Target, molybdopterin-guanine dinucleotide biosynthesis protein B from an unclassified Paenibacillus: MSITSYANTPGPGPKVVQVVGYKNTGKSTLTAALTREFSNRGLRVAVIKHDGHDHFQMDREGTDSHRFAEAGAGAVAVMSDTRTAILEKRAARLEDMLHYFKDYDWVLIEGHKQAPYPKLVMARSGEDLLLVQQLERVIGVVSWFPKEEVQNEADFDGQHVIEIDNKGIAWHSVHEPGQVVSVLLSSSR

Starting design, a 63-residue minibinder: MSDDDEEREELIEEIEEDLRELIEIAAAAPNVTVVQFVPEEFPSDEDWQRLVRAFLEAWRREF

In silico complex, binder last:
């Protein structure tokens, strides 16, 4: 009972994966399922949701954004014995937030698709696969439909499946989050 | 003007839905921490208080 296990991790913060996808592709459904799977395996997980509209407001409301910045940051936390939820009024840099979670095993980031972390791309239809070619560090696709429904078509969707396979990007079902977690844990990095 | 107000209201409503989803994620398993960020430059004091109420109501409803 003398040494906490975190003390000997050589400088890495938590492992990070992003859950990204177009509107209404089920990002929070997968995030909740992954959270459940990590927790069931005894891993401590944090979840960050990032509002994707900050770019929109800052560009168009320069005077208003100046006043909001001068008001400073606010935060509200609620806690139980087993959960913490935080609402924070600031566009914190993700790197700073990962330092806050340095004692966690994993951080799931929902959204923020331009950030430089490994990504799982949600797909509800073949058109949602377009996002894969627009982003860096996509390590998996998580789909509501079987891969086979699109891979045999000569059209646009089938070509995306071939490109995904050629890049070595894993394909997962949204209904099998345990397999997603197993793959993430086997990567360990 | 009314277009800008409508866009702001839509954004606030989207964040309120995100807060409900955040609390559902927190409920998915014990020993989880969930965080929602809102741009510092965006919410007025009234919008912020509205979001705080929605956050606390979502928590109370779930826990």
């Amino acid at each position: 009972m003398s040494i906490t296990s975190y003390a000997n991790t050589p400088g890495p913060g938590p492992k990070v994966v992003q859950v990204v996808g177009y509107k209404n592709t089920g990002k929070s459904t997968l995030t909740a399922a992954l959270t459940r799977e990590f927790s069931n395996r005894g891993l401590r997980v944090a979840v960050i949701k990032h509002d994707g509209h900050d770019h929109f407001q800052m560009d168009r409301e320069g005077t208003d954004s100046h006043r909001f910045a001068e008001a400073g940051a606010g935060a509200v936390a609620v806690m139980s014995d087993t959960r913490t939820a935080i609402l924070e009024k600031r566009a914190a840099r993700l790197e700073d937030m990962l330092h806050y979670f340095k004692d966690y095993d994993w951080v799931l980031i929902e959204g923020h698709k331009q950030a430089p972390y490994p990504k799982l791309v949600m797909a509800r239809s073949g058109e949602d696969l377009l996002l894969v070619q627009q982003l860096e560090r996509v390590i998996g696709v998580v789909s509501w439909f079987p891969k086979e429904e699109v891979q045999n078509e000569a059209d646009f969707d089938g070509q995306h499946v071939i490109e995904i396979d050629n890049k070595g990007i894993a394909w997962h079902s949204v209904h099998e989050p345990g397999q997603v977690v197993s793959v993430l844990l086997s990567s360990s990095r | 003007m009314s277009d800008d107000d409508e866009e702001r209201e839509e954004l606030i409503e989207e964040i309120e839905e995100d807060l409900r989803e955040l609390i559902e994620i927190a409920a998915a398993a014990p020993n989880v921490t969930v965080v929602q960020f809102v741009p510092e430059e965006f919410p007025s004091d009234e919008d912020w208080q509205r979001l705080v109420r929605a956050f606390l109501e979502a928590w109370r409803r779930e826990f």

The site centred on two target strands, one running through Val47 and Lys49, the other through Thr84, Ile86 and Glu88. The binder's single strand lay between them and made backbone hydrogen bonds to both. Its first helix lay against target Ser28, Thr35 and Lys49, while its second covered a largely nonpolar surface around target Val76, Val78 and Leu87. All structures and outcomes described here were computed, and no affinity was measured.

## Variant 1: D18L and A28M

With D18L and A28M, the variant ranked far worse than the starting design. No reliable pose emerged, so the new contacts were unknown. In the first helix, Asp18 had formed a salt bridge with target Lys49, and Ala28 had sat against target Ala32. Leucine cannot pair with a charge, and methionine needs more room than alanine, so either mutation could have been responsible.

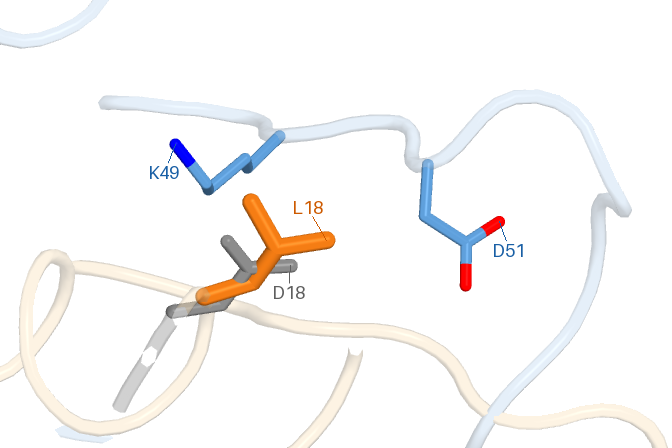
D18L near target Lys49 and Asp51, with the old side chain gray, the new one orange and target residues blue. Only one of the repeated predictions is pictured each time, with dashes for its possible hydrogen bonds; the text follows the consensus of the predictions, so the two can differ.

## Variant 2: E40P and D47E

The modelled interface improved with E40P and D47E. In the loop after the strand, Glu40 had rested on target Ala69 and Arg90, whereas Pro40 lay against Arg90 and Ala91. Proline restricts the backbone and may have steadied this loop. Binder position 47, in the second helix, made no lasting target contact with either side chain, although an indirect contribution remained possible. This variant became the working design.

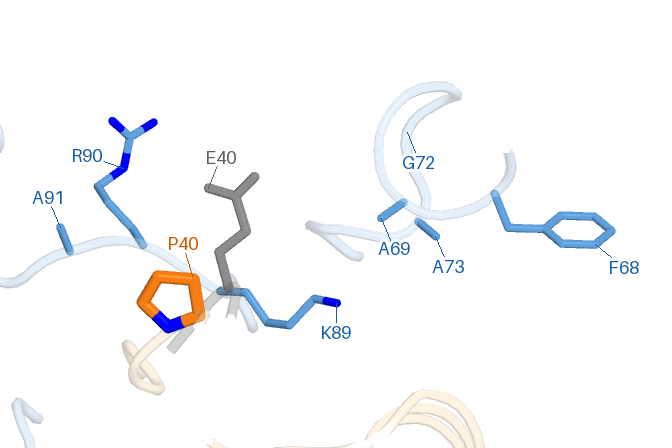
E40P with target Ala69, Lys89, Arg90 and Ala91.

## Variant 3: F37T and V38I

The strand mutations F37T and V38I left the ranking essentially unchanged. Thr37 gave up phenylalanine's packing against target Ile48 and Glu88, but hydrogen-bonded to His50 and still touched Arg90 and Met97. Ile38 kept valine's backbone bonds and extended to target Leu87. Gains and losses may have balanced, and neither mutation was retained at this step.

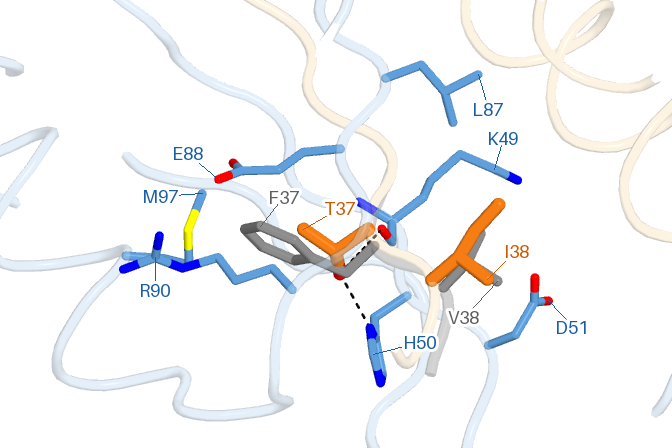
F37T and V38I among target His50, Leu87, Glu88, Arg90 and Met97.

## Variant 4: L11M and F55I

The variant carrying L11M and F55I was predicted to bind worse. In the second helix, Phe55 had covered target Val76, Val78, Ala85, Ile86 and Leu87, but Ile55 reached only Leu87. In the first helix, Met11 engaged target His53, His55 and Phe56, where leucine had merely grazed His53. The likelier cause was the loss of the aromatic ring, which spans a broad surface better than a short branched chain does. Both mutations were discarded.

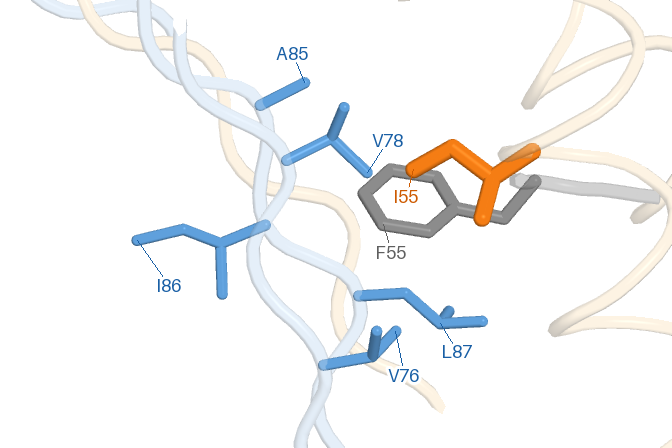
F55I over target Val76, Val78, Ala85, Ile86 and Leu87.

## Variant 5: L22K and F42Y

Introducing L22K and F42Y made the modelled interface deteriorate sharply. Like the leucine it replaced in the first helix, Lys22 lay against target Lys49, and it added a salt bridge to Glu110. However, binder Glu21 lost its bridge to Lys49, and binder Ile25 lost contact with target Val47. In the loop, Tyr42 only brushed target His55 and Phe56, where phenylalanine had made no stable contact. A positive charge beside Lys49 may have disturbed more than it added, and the working design stood.

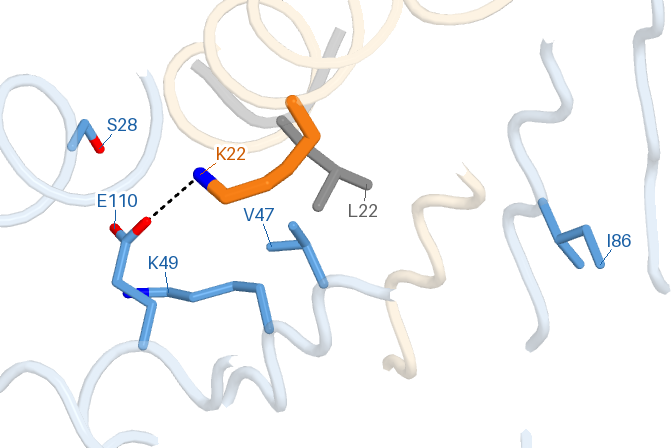
L22K near target Val47, Lys49 and Glu110.

## Variant 6: L11I, E14F, L51I and V52E

Together, L11I, E14F, L51I and V52E ranked worse. Phe14 gave up glutamate's salt bridge to target Lys23 and found no steady partner. Glu52 still touched target Val76, but brought a charge to a nonpolar contact. Ile11 reached target Phe56, and Ile51 settled more closely on target Leu87, although binder Leu19 lost its contact there. The cost could not be assigned to one mutation, and none was kept.

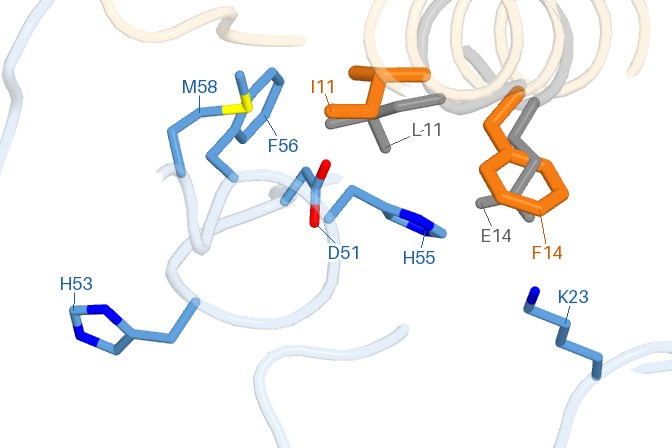
L11I and E14F near target Lys23, His53 and Phe56.

## Variant 7: L11Y and D18L

Pairing L11Y with D18L gave much worse predicted binding. The complex could not be placed with confidence. Leu11 had only skimmed target His53, while Asp18 had paired with target Lys49. Since D18L had now fared badly with two different partners, loss of that salt bridge was the simplest explanation, though the mutation was not tested alone. The variant was dropped.

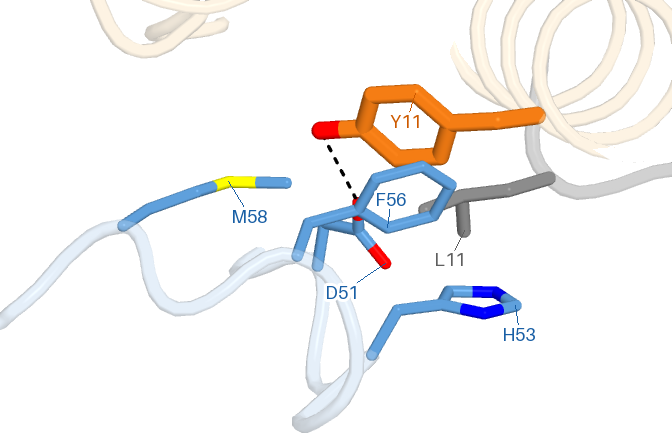
L11Y near target Asp51, His53, Phe56 and Met58.

## Variant 8: V32L and V35D

With V32L and V35D in the strand, the design ranked far worse. It yielded no dependable pose. Val32 had fitted against target Thr35 and Val45, and Val35 against target Ile86 and Phe101. Aspartate would put a charge in a hydrophobic pocket, while leucine might crowd its neighbours. Both also favour strands less than valine does. The valines were kept.

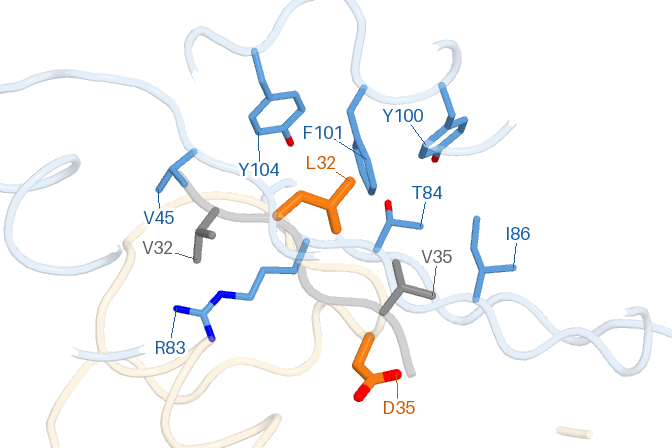
V32L and V35D with target Val45, Thr84, Ile86 and Phe101.

## Variant 9: L19D and T33S

The modelled interface deteriorated greatly with L19D and T33S. Leu19, in the first helix, had leaned on target Leu87, but Asp19 had no consistent contact. In the strand, Ser33 preserved the hydrogen bond to target Tyr104 and added one to the Thr84 backbone. It lacked threonine's packing on Thr84 and Phe101, however, and the backbone bond to Val45. Both mutations removed nonpolar contact, which plausibly explained the decline, and neither was adopted.

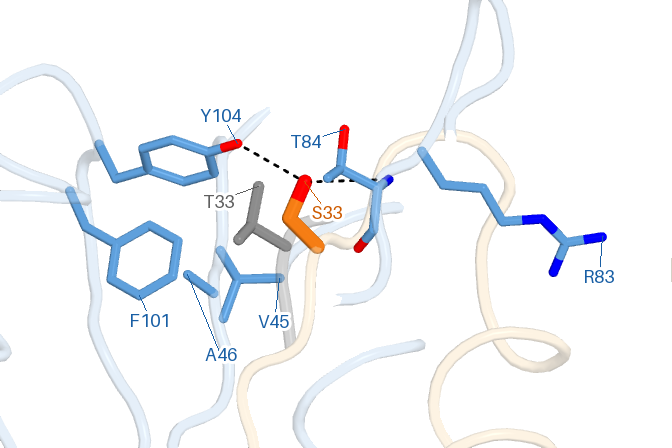
T33S beside target Val45, Thr84, Phe101 and Tyr104.

## Variant 10: A29G, Q36M, V38I and P43V

The combination of A29G, Q36M, V38I and P43V was predicted to bind better. In the strand, Met36 kept glutamine's backbone bonds and its contacts with target Lys49 and Leu87, and also touched Asp51. Ile38 again reached Leu87. In the loops, Gly29 kept its backbone bond to target Arg83 but no longer packed against Thr35, and Val43 touched target Lys89 more lightly than proline had.

More hydrophobic cover around Leu87 was a reasonable explanation, although V38I had brought no net gain alongside F37T. All four mutations entered the working design.

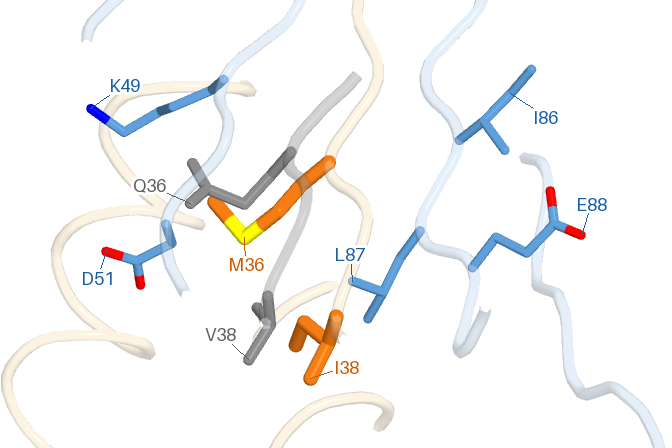
Q36M and V38I near target Lys49, Asp51 and Leu87.

## Variant 11: V35S and F37T

Adding V35S and F37T to the strand improved the modelled interface. Ser35 lost valine's contacts with target Ile48 and Ile86, but kept Phe101 and the backbone pairing, and gained a hydrogen bond to the Val47 backbone. Thr37 retained target Ala92 and Met97 while releasing Glu88 and Arg90.

A small, neutral side chain with a hydrogen-bond partner may suit position 35 in a way that charged aspartate would not. F37T had been part of a neutral pair earlier, so its own contribution was uncertain. Both mutations were carried forward.

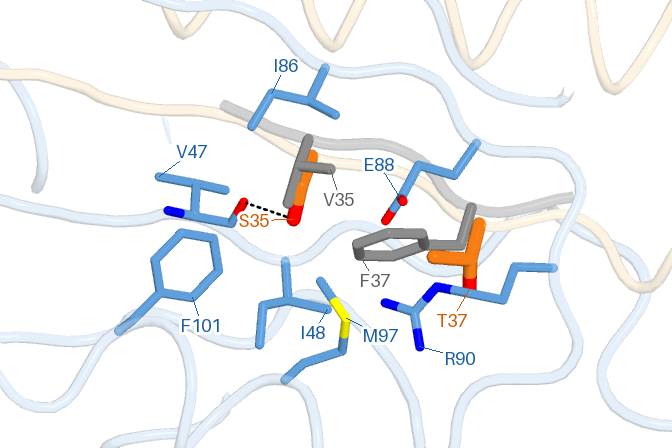
V35S and F37T among target Val47, Ile48, Ile86, Met97 and Phe101.

## Variant 12: A26G and V32I

A26G with V32I ranked far worse. Gly26 kept alanine's backbone bond to target Arg83, and Ile32 kept valine's contacts with Thr35, Thr82 and Thr84, so the mutated residues' own contacts did not explain the fall. Nearby, binder Asn31 lost its backbone bond to target Val45, and binder Ile25 and Val34 lost packing. Glycine may have loosened the helix end, or isoleucine crowded the strand's start. The pair was rejected.

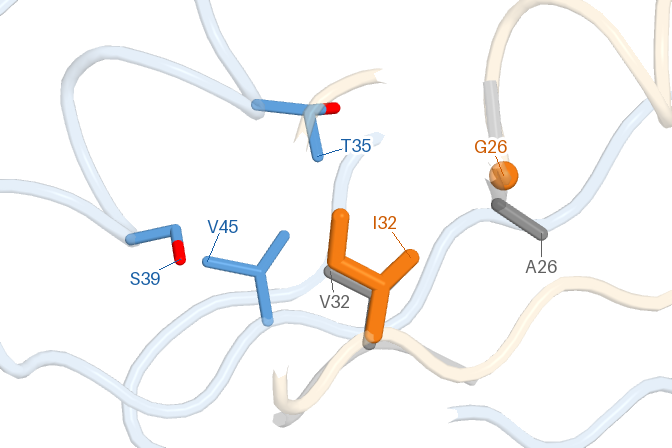
V32I and A26G near target Thr35, Ser39 and Val45.

## Variant 13: L19Y, V32T, V34Y and S44L

Predicted binding was much worse with L19Y, V32T, V34Y and S44L. No trustworthy pose was obtained. Binder Leu19 had contacted target Leu87, Val32 had met Thr35, and Ser44 had touched Phe68. Binder Val34 had sat between target Val47 and Ala85, where a tyrosine ring would probably struggle to fit, though any of the four mutations could have contributed. The working design was unchanged.

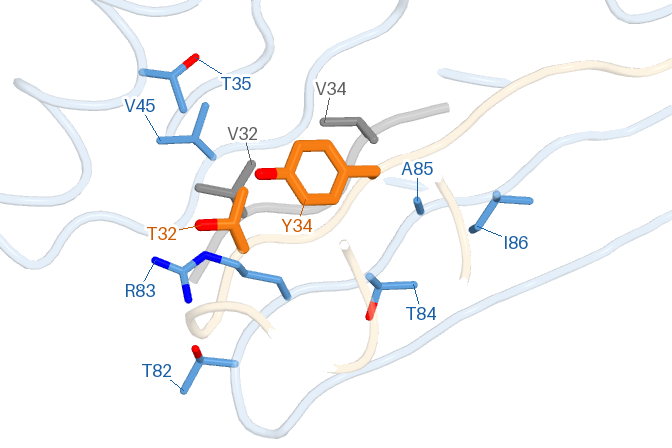
V34Y and V32T, overlaid on the working design's pose, with target Thr35, Val45, Thr84 and Ala85.

## Variant 14: V32A and F42L

The design ranked about the same with V32A and F42L. Ala32 kept the backbone bond to target Thr84, but lost the one to Thr82 and the packing on Thr35. In the loop, Leu42 held target Phe56 but not His53, both of which Phe42 had by then reached. Binder Glu14 regained a salt bridge to target Lys23, perhaps offsetting these losses. Smaller nonpolar residues seemed tolerable at both positions, but were not adopted.

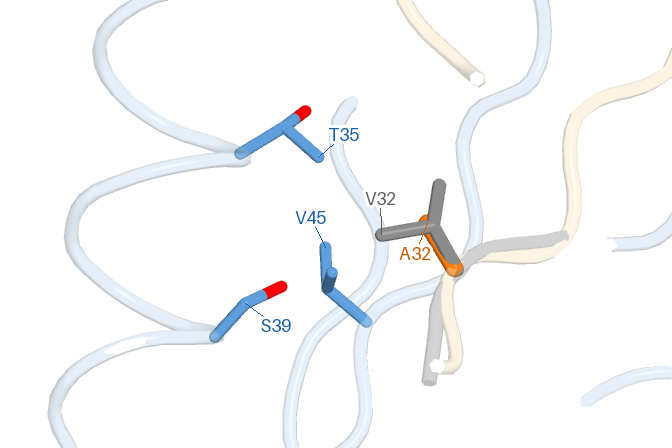
V32A near target Thr35, Ser39 and Val45.

## Variant 15: A27G, A28L, E41D and F42K

With A27G, A28L, E41D and F42K, the modelled interface deteriorated severely. Lys42 abandoned phenylalanine's packing on target His53 and Phe56 for glancing contacts. Leu28 met target Ala32 and Thr35 instead of Thr35 and Arg36, while Gly27 and Asp41, like their predecessors, hardly engaged the target. The bridge from binder Glu21 to target Lys49 and the side-chain bond from binder Ser35 to target Val47 both disappeared. This suggested a disturbance extending beyond the mutated sites, and the variant was set aside.

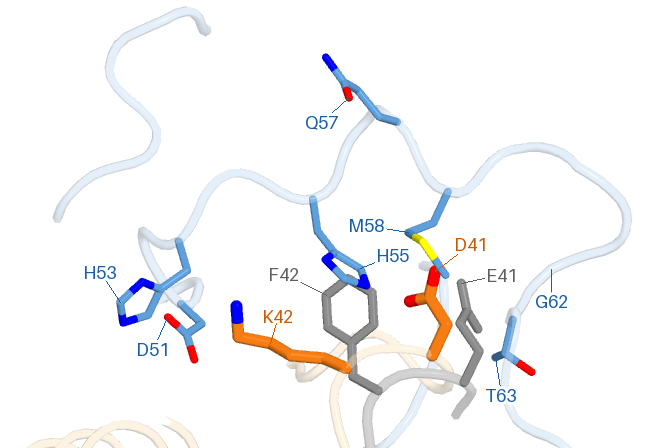
F42K and E41D near target Asp51, His53, His55 and Met58.

## Variant 16: L22Q, I25M, F42K and F63V

The set L22Q, I25M, F42K and F63V was predicted to bind far worse. Gln22 still lay against target Lys49, but binder Glu21 lost its bridge there, as it had with Lys22. Met25 kept isoleucine's contacts except target Thr35. Lys42 traded aromatic packing for a hydrogen bond to the target Gly52 backbone, and the terminal Val63 scarcely reached target Arg83, on which phenylalanine had rested. Weaker packing at several sites probably contributed, and no mutation was retained.

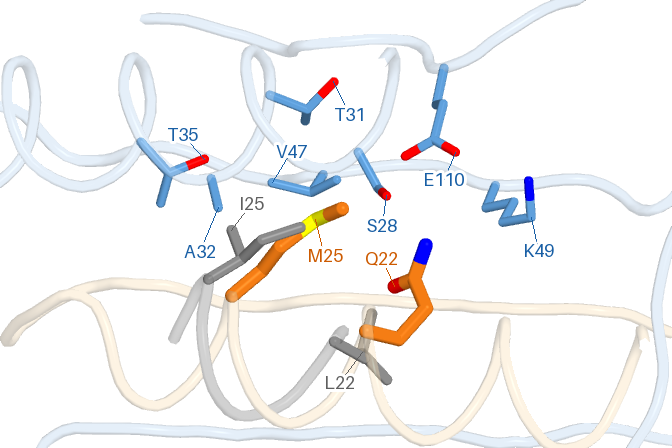
I25M and L22Q with target Thr31, Ala32, Thr35, Val47 and Lys49.

## The final design and the target's preferences

Variant 11 was the best overall. It carried A29G, V35S, Q36M, F37T, V38I, E40P, P43V and D47E, had a confidently predicted interface, and ranked far better than the start.

Final sequence: MSDDDEEREELIEEIEEDLRELIEIAAAGPNVTVSMTIPPEFVSDEEWQRLVRAFLEAWRREF

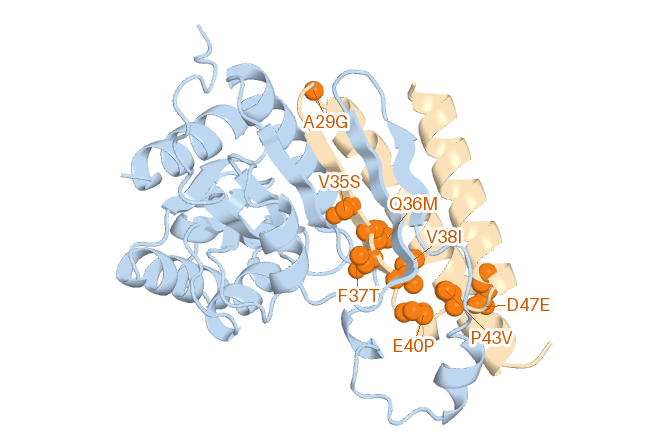
The final complex, with the target pale blue, the binder pale orange and side chains that differ from the start as orange spheres.

Because mutations came in groups, the preferences at individual positions remained inferences. The predictions favoured a binder strand paired with both target strands, with valine or alanine at 32, threonine at 33 and valine at 34. Further along, they favoured small hydroxyl-bearing residues at 35 and 37, hydrophobic Met36 and Ile38 against target Leu87, and proline at 40.

In the first helix, the favoured arrangement placed acidic Asp18 and Glu21 beside target Lys49, with nonpolar Leu19, Leu22 and Ile25 close by. In the second, aromatic Trp48, Phe55 and Trp59 covered the surface from target Gly74 to Lys89, although only Phe55 was varied.

The predictions argued against removing the charge at binder position 18, introducing charge at 19, 35, 42 or 52, making 22 polar, enlarging 28, 32 or 34, and giving up the ring at 55.